# Side-chain replacements in a nanobody against an ArsR regulator

The target was an ArsR-family transcriptional regulator from Dictyoglomus.

Target sequence: MPKKENYTALSDEALQNMSDILKILAHPLRIKLIFILAQNSATVSDLLKILNVRQPNLSQHLTLLKRVKLLKTKREGKSVYYQLSHPEIRDLLESINEITKEIQR

Starting nanobody, numbered sequentially rather than by an antibody scheme: QVQLQESGGGLVQPGGSLRLSCAASGFSFELYGMSWVRQAPGEGREWVSTIFAFTNITYYADSVKGRFTIARDNVKNTLYLLMDSLKSDDTAVYYCARGWGHRRKYAYWGQGTQVTVSS

This is the structural model for those sequences.
């Protein structure tokens, strides 16, 4: 009778891929972008107003997040809206926030 | 589950003031923009004000600028709307909503609190 085998080992490639995503998330402005975009898609103009940052700085982070496919764009009329490619990333970050609260007194 | 509960509505004379509150639970309040939206009898929804997470930058509909103040307390998980110089046109049910922006589609709403401005 076949035994149930738990094959849960991650490959070195999968571990590297996970590490790469975590490194991308390890920036306060990128964390803020993810939470803002989890609530609504947004243009660059919207994000500049919400985040009170300079456009070259914002654009650098948006380009990075889009390149790694955590963000995508959608054209509506003459405007380009950024949105999360994988909305479940919000839940990951919420869990991290809860952990940080539990660590702090 | 996300819960939003408004309070503080009532009957007030023109020129009067009210302070609305919205108690939030079931989510990390400090991470979300929050909005007030109102609906007068027989009308569609009208966005009133938004306060953003992180920066606490605020925006107001033109109809309420200078008279209304939105605020949040991230320790008490509470959103506020201080309404001054109230007019009959401000009569509406006021809803607390999770979210920000120029869109009127909010996934999470409270049950609302009635504000009535009449002489």
């Amino acid at each position: 009778m076949p035994k149930k085998e738990n094959y849960t080992a991650l490959s070195d490639e999968a571990l590297q891929n996970m590490s790469d995503i975590l490194k991308i998330l390890a920036h306060p402005l990128r964390i803020k972008l993810i939470f803002i975009l989890a609530q609504n898609s947004a243009t660059v103009s919207d994000l500049l107003k919400i985040l009170n940052v300079r456009q070259p700085n914002l654009s650098q982070h948006l380009t990075l997040l889009k390149r790694v496919k955590l963000l995508k764009t959608k054209r509506e009329g003459k405007s380009v809206y950024y949105q999360l490619s994988h909305p479940e990333i919000r839940d990951l970050l919420e869990s991290i926030n809860e952990i940080t609260k539990e660590i702090q007194r | 589950q996300v819960q939003l509960q408004e309070s503080g509505g009532g009957l007030v004379q023109p020129g009067g003031s009210l302070r609305l509150s919205c108690a939030a639970s079931g989510f990390s309040f400090e991470l979300y923009g929050m909005s007030w939206v109102r609906q007068a009898p027989g009308e569609g929804r009208e966005w009133v004000s938004t306060i953003f997470a992180f920066t606490n930058i605020t925006y107001y509909a033109d109809s309420v600028k200078g008279r209304f103040t939105i605020a949040r307390d991230n320790v008490k998980n509470t959103l506020y709307l201080l309404m001054d110089s109230l007019k009959s046109d401000d009569t509406a049910v006021y809803y607390c909503a999770r979210g920000w922006g120029h869109r009127r589609k909010y996934a999470y709403w409270g049950q609302g609190t009635q504000v009535t401005v009449s002489s």

Every structure here was predicted, and every binding outcome was computed from those models, not measured.

Trial 1. E30M replaced an acidic glutamate in the binder's CDR1 with methionine. The starting design had no reliable placement on the target, so E30's contacts were unknown. The predicted verdict was weaker binding. The variant could not be placed either, leaving no structural explanation.

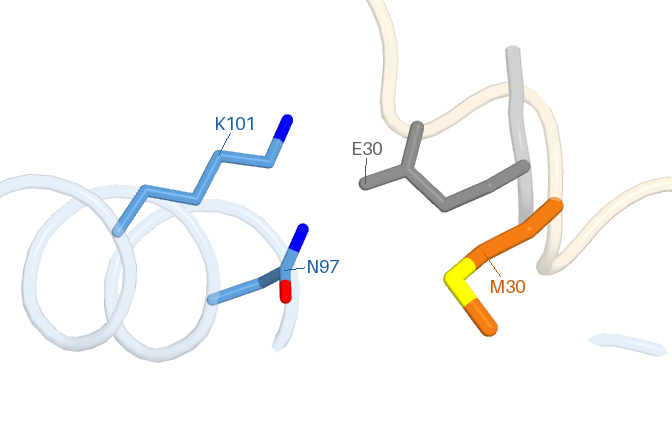
E30M near target N97 and K101, with the old side chain in gray, the new one in orange and target residues in blue. Each close-up shows one of several predicted models, with close polar atoms joined by dashes; a bond that most other predictions lack is treated as absent in the text.

Trial 2. G99R put a long, positive side chain on a CDR3 glycine whose partners were also unknown. The result was modelled as a looser binder than the parent, meaning the best design so far. No trustworthy interface emerged to show why.

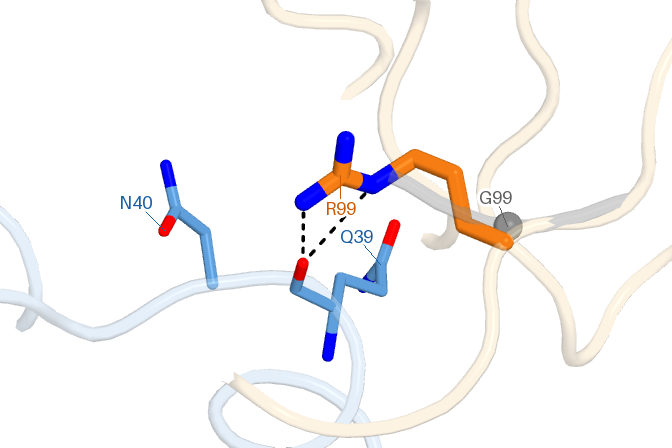
G99R near target Q39 and N40, with the old binder laid onto the new pose.

Trial 3. S28D added a negative charge at a CDR1 serine with no assignable contacts. This mutant's predicted binding was diminished. Its position on the target stayed uncertain, as did the cause.

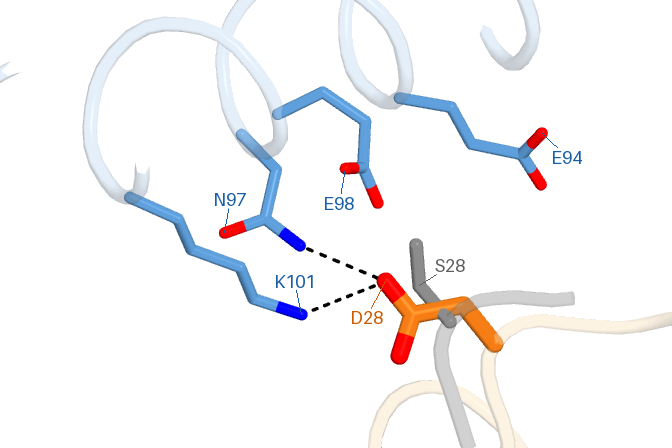
S28D with target E94, N97, E98 and K101.

Trial 4. G101Q exchanged another CDR3 glycine, again without known partners, for glutamine. Compared with the parent, it was predicted to reduce affinity. Losing glycine may have restricted the loop, but there was no dependable pose to check this against.

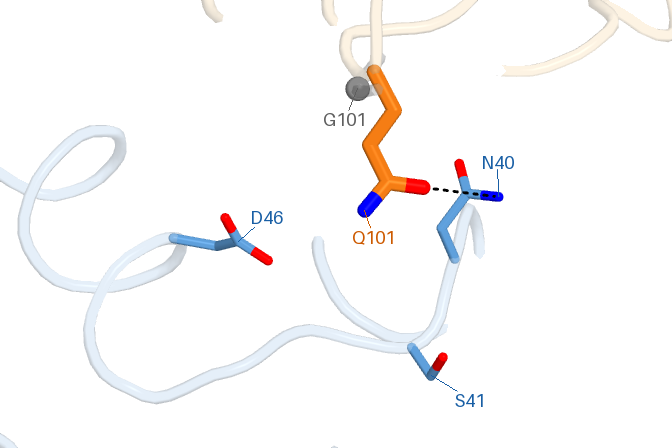
G101Q with target N40, S41 and D46.

Trial 5. T55K placed a positive lysine in CDR2, where the threonine's surroundings were unresolved. As a result, predicted affinity was lost. The complex remained poorly defined, and the starting design stayed the parent.

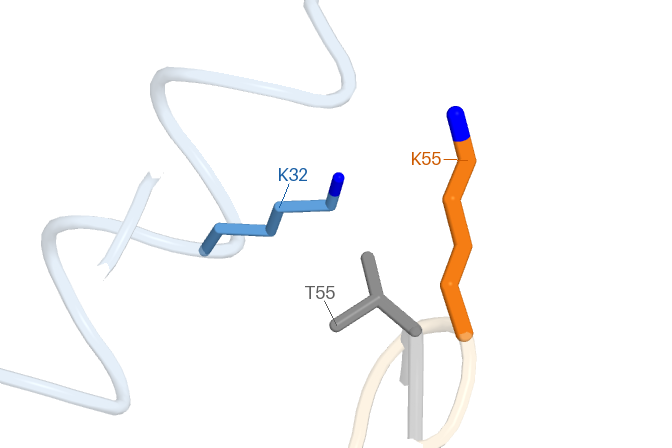
T55K near target K32, with the old binder laid onto the new pose.

Trial 6. T55D replaced the same threonine with a negative aspartate. The computed verdict was improved binding, and this variant became the parent. The binder now had a well-defined pose, in which D55 formed a salt bridge with target K32, rested against target N52 and hydrogen-bonded to that residue's backbone. Pairing with K32 probably helped anchor CDR2, which would also explain why a like-charged lysine fared poorly here.

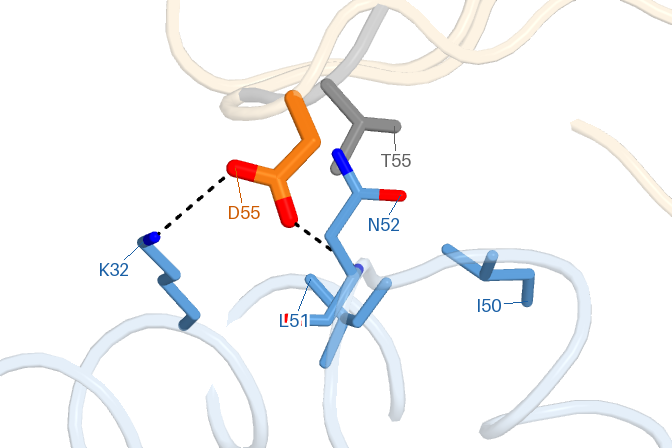
T55D with target K32, I50, L51 and N52.

Trial 7. G99Y installed a bulky ring at a CDR3 glycine that only grazed target Q39. The resulting binder was predicted to be far looser than the parent, and it lost its defined pose. Together with the arginine result, this suggested that position 99 had little room or needed glycine's backbone flexibility.

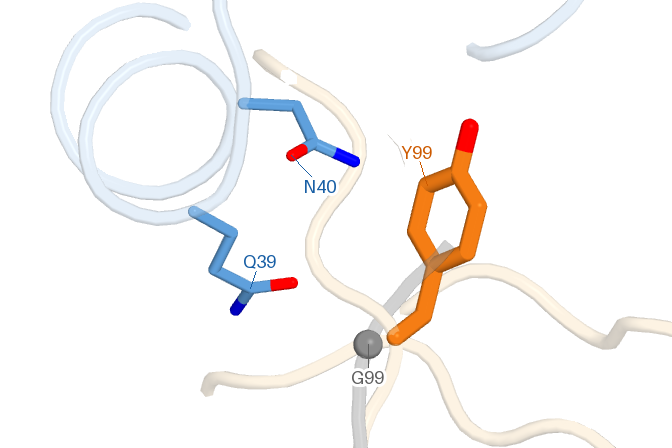
G99Y near target Q39 and N40, with the variant laid onto the parent's pose.

Trial 8. S28D and Y32H changed CDR1 together. S28 had brushed target N97 and K101, while Y32 had lain against Q39 and hydrogen-bonded to E94. The double mutant's predicted binding was greatly diminished, and no reliable pose remained. The shorter histidine may have failed to reach E94, but S28D had already been unfavorable alone, so either could have contributed.

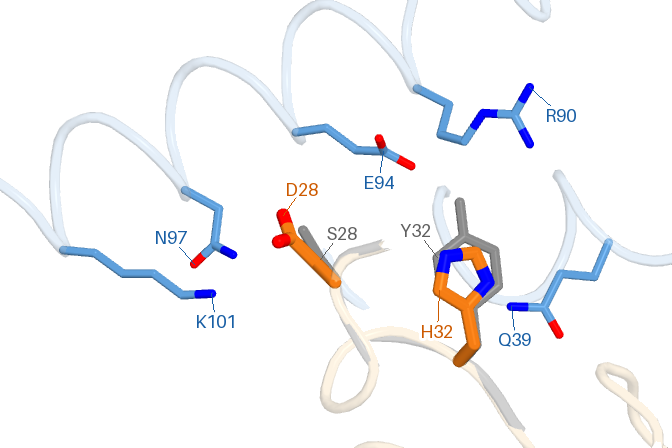
Y32H and S28D near target Q39, R90, E94, N97 and K101, with the variant laid onto the parent's pose.

Trial 9. I57T in CDR2 came with G99L in CDR3. I57 had nestled against target I50 and L51, and G99 had lightly touched Q39. Compared with the parent, the pair was predicted to reduce affinity sharply, and the binder's placement became uncertain. A weakened hydrophobic contact and crowding at position 99 were both plausible, but this trial could not separate them.

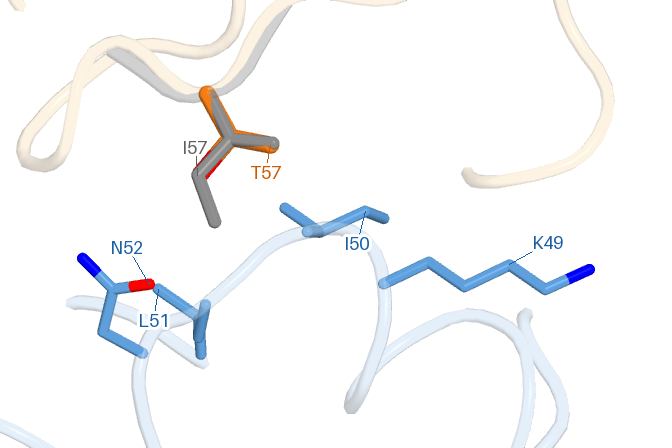
I57T near target K49, I50, L51 and N52, with the variant laid onto the parent's pose.

Trial 10. R98Y replaced an arginine at the base of CDR3 that sat close to another positive residue, target R90. The replacement brought a large gain in predicted affinity and was carried forward. Y98 leaned on target Q39 and hydrogen-bonded to R90, probably turning a repulsion into a favorable contact. Binder Y32 also gained contacts with target F35 and R90. There were apparent costs: D55 lost its hold on target N52, I57 left target L51, and binder E30 approached the similarly negative target E98.

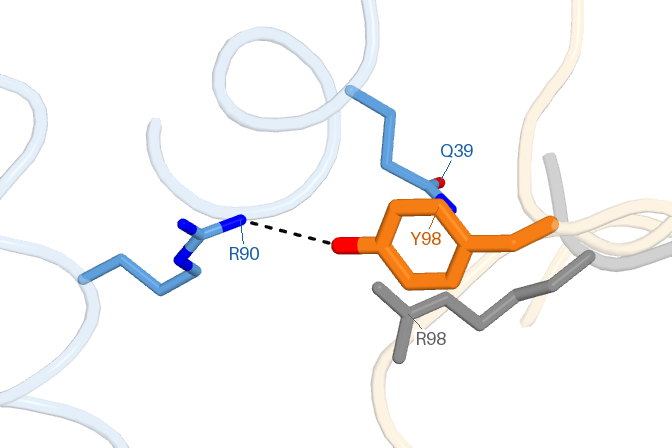
R98Y with target Q39 and R90.

Trial 11. Y32M and F52L removed two aromatic rings from the binder. Y32 had contacted target F35, Q39, R90 and E94, hydrogen-bonding to the last, while F52 in CDR2 had rested on target I50. The predicted verdict was much worse binding. L52 still reached I50, and M32 kept three partners but lost E94. Elsewhere, binder F54 parted from target I36, and binder R104 lost a hydrogen bond to target N40. The missing tyrosine hydroxyl may have mattered, although neither replacement was tested alone.

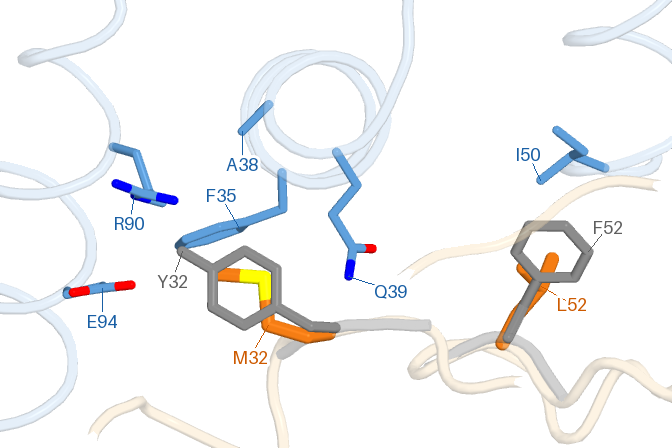
Y32M and F52L with target F35, A38, Q39, I50, R90 and E94.

Trial 12. W100M altered a CDR3 tryptophan that lay against target I36, Q39, N40, S41, A42 and I50. It also hydrogen-bonded to the backbone of I36 and, through its own backbone, to N40. The variant was modelled as a far looser binder than the parent and had no dependable pose. Flexible methionine presumably could replace neither the broad indole surface nor its hydrogen-bond donor.

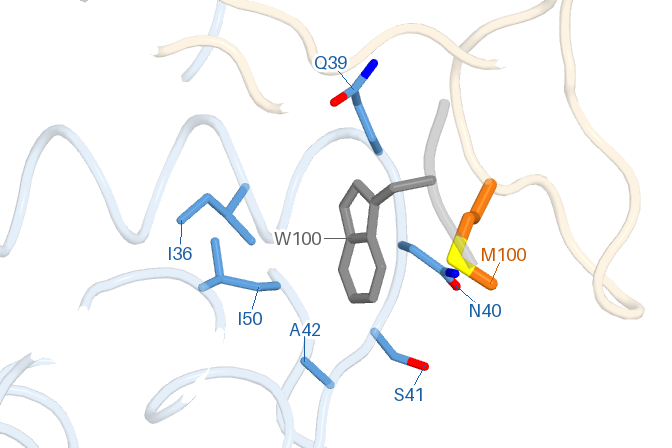
W100M near target I36, Q39, N40, S41, A42 and I50, with the variant laid onto the parent's pose.

Trial 13. Y59A trimmed a CDR2 tyrosine that skimmed target K49, and H102D changed a CDR3 histidine with no persistent target contact. This mutant's predicted binding was enhanced, and both replacements were kept. Neither new residue touched the target consistently, so the contacts did not explain the gain or show which change produced it.

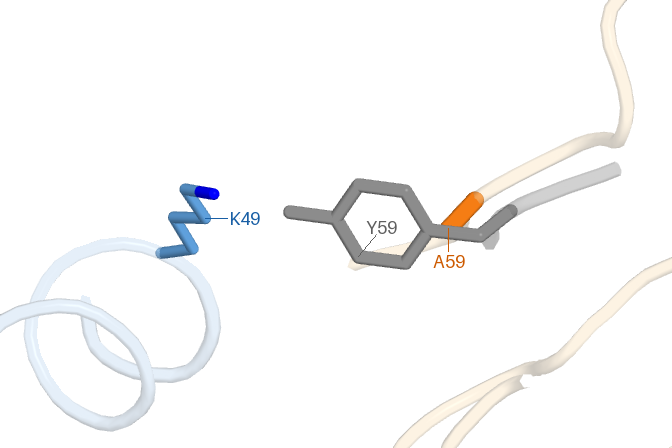
Y59A beside target K49.

Trial 14. W100V put a small, branched side chain in place of the tryptophan that spanned the target patch from I36 to I50. Compared with the parent, it was predicted to reduce affinity. V100 made only glancing contact with target Q39 and N40, and hydrogen bonds from binder Y98 to target R90 and binder R104 to target N40 disappeared. As with methionine, hydrophobicity alone seemed insufficient without the large ring.

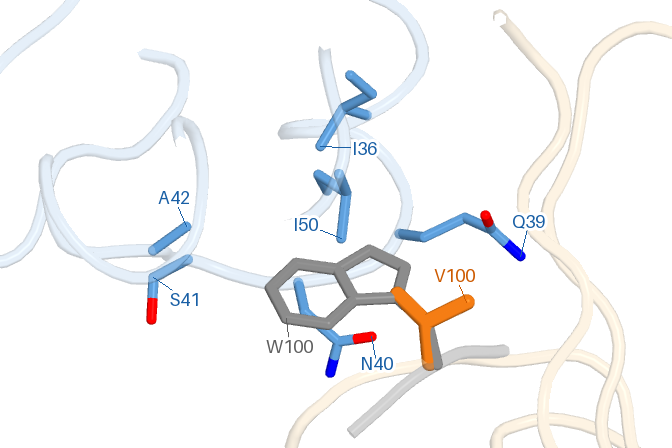
W100V with target I36, Q39, N40, S41, A42 and I50.

Trial 15. R103E reversed the charge of a CDR3 residue with no lasting target contact. As a result, predicted affinity was gained, and the variant became the parent. E103 found no steady partner either, and neighboring R104 lost its contacts with target N40. Direct contacts therefore offered no explanation, though a less positive loop may have suited this lysine- and arginine-rich target.

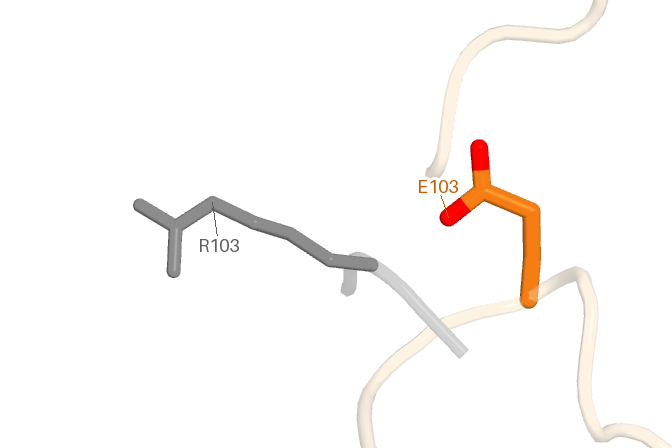
R103E, with the old binder laid onto the new pose and no target residue close enough to draw.

Trial 16. Y32R replaced the CDR1 tyrosine that sat among target F35, Q39, R90 and E94 and hydrogen-bonded to E94. The computed verdict was much weaker binding. R32 kept contact with F35 and Q39 and formed a salt bridge with E94, which also gained a hydrogen bond from binder S28. However, the new charge lay close to target R90. That repulsion and the lost aromatic packing probably outweighed the added bonds.

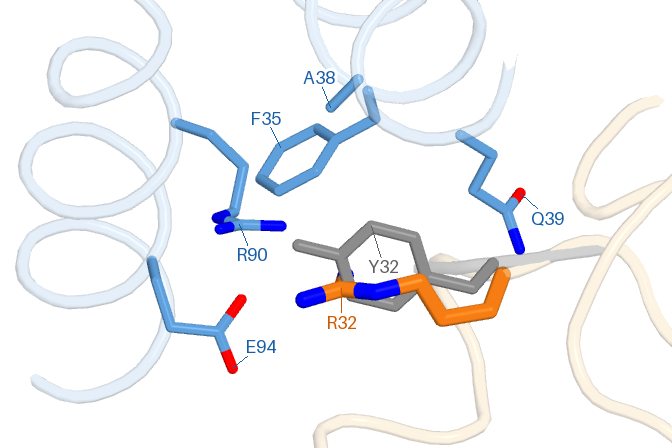
Y32R with target F35, A38, Q39, R90 and E94.

Trial 17. L31T substituted threonine for a CDR1 leucine that touched target F35 and N97. The resulting binder was predicted to be far looser than the parent. T31 retained F35 but no longer reached N97, suggesting that this position needed leucine's length and hydrophobic surface.

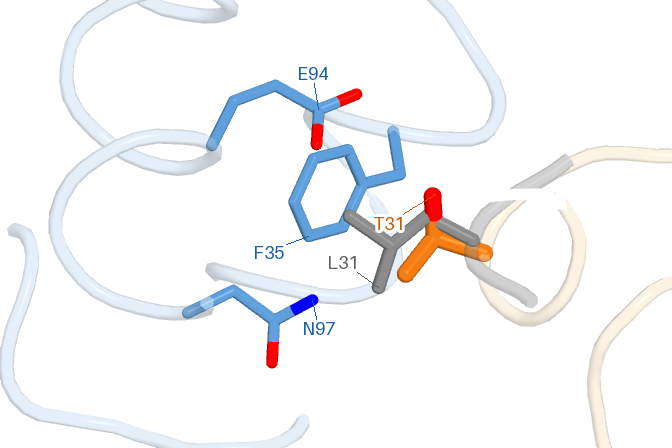
L31T with target F35, E94 and N97.

The best design overall came from trial 15 and carried T55D, Y59A, R98Y, H102D and R103E. It had a confidently modelled interface and was predicted to bind far better than the start.

Final sequence: QVQLQESGGGLVQPGGSLRLSCAASGFSFELYGMSWVRQAPGEGREWVSTIFAFDNITAYADSVKGRFTIARDNVKNTLYLLMDSLKSDDTAVYYCAYGWGDERKYAYWGQGTQVTVSS

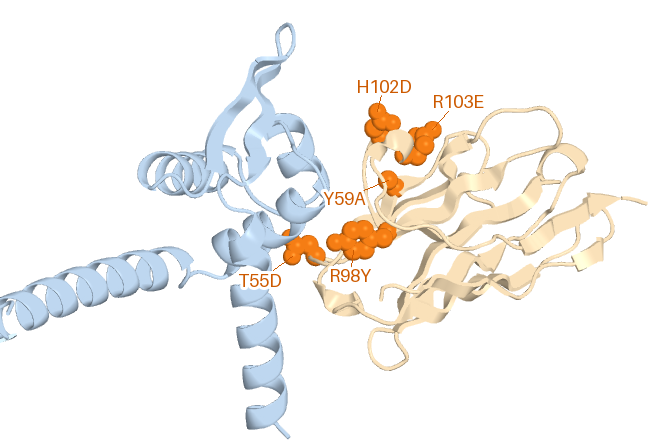
The final complex, with the target in pale blue, the binder in pale orange and side chains that differ from the start as orange spheres.

Against this target, the predictions favored an aromatic, hydrophobic core. Binder W100 covered target I36, Q39, N40, A42 and I50, while L31 and Y32 met F35, with the tyrosine also hydrogen-bonding to E94. Target Q39 was further held by Y98 and the backbone of binder G33. In CDR2, F52 and I57 rested on target I50, and F54 lay across K32, F35, I36 and L51, though none of these three was tested alone.

Around that core, the models favored matched charges: aspartate at binder position 55 opposite target K32, and neutral tyrosines at 32 and 98 near target R90. Binder E30 paired with target K101 and hydrogen-bonded to N97, and a more acidic CDR3 may have helped without direct contact. The predictions argued against positive residues at 32, 55 or 98, smaller side chains at 31 or 100, aspartate at 28, and bulky replacements for the glycines at 99 and 101.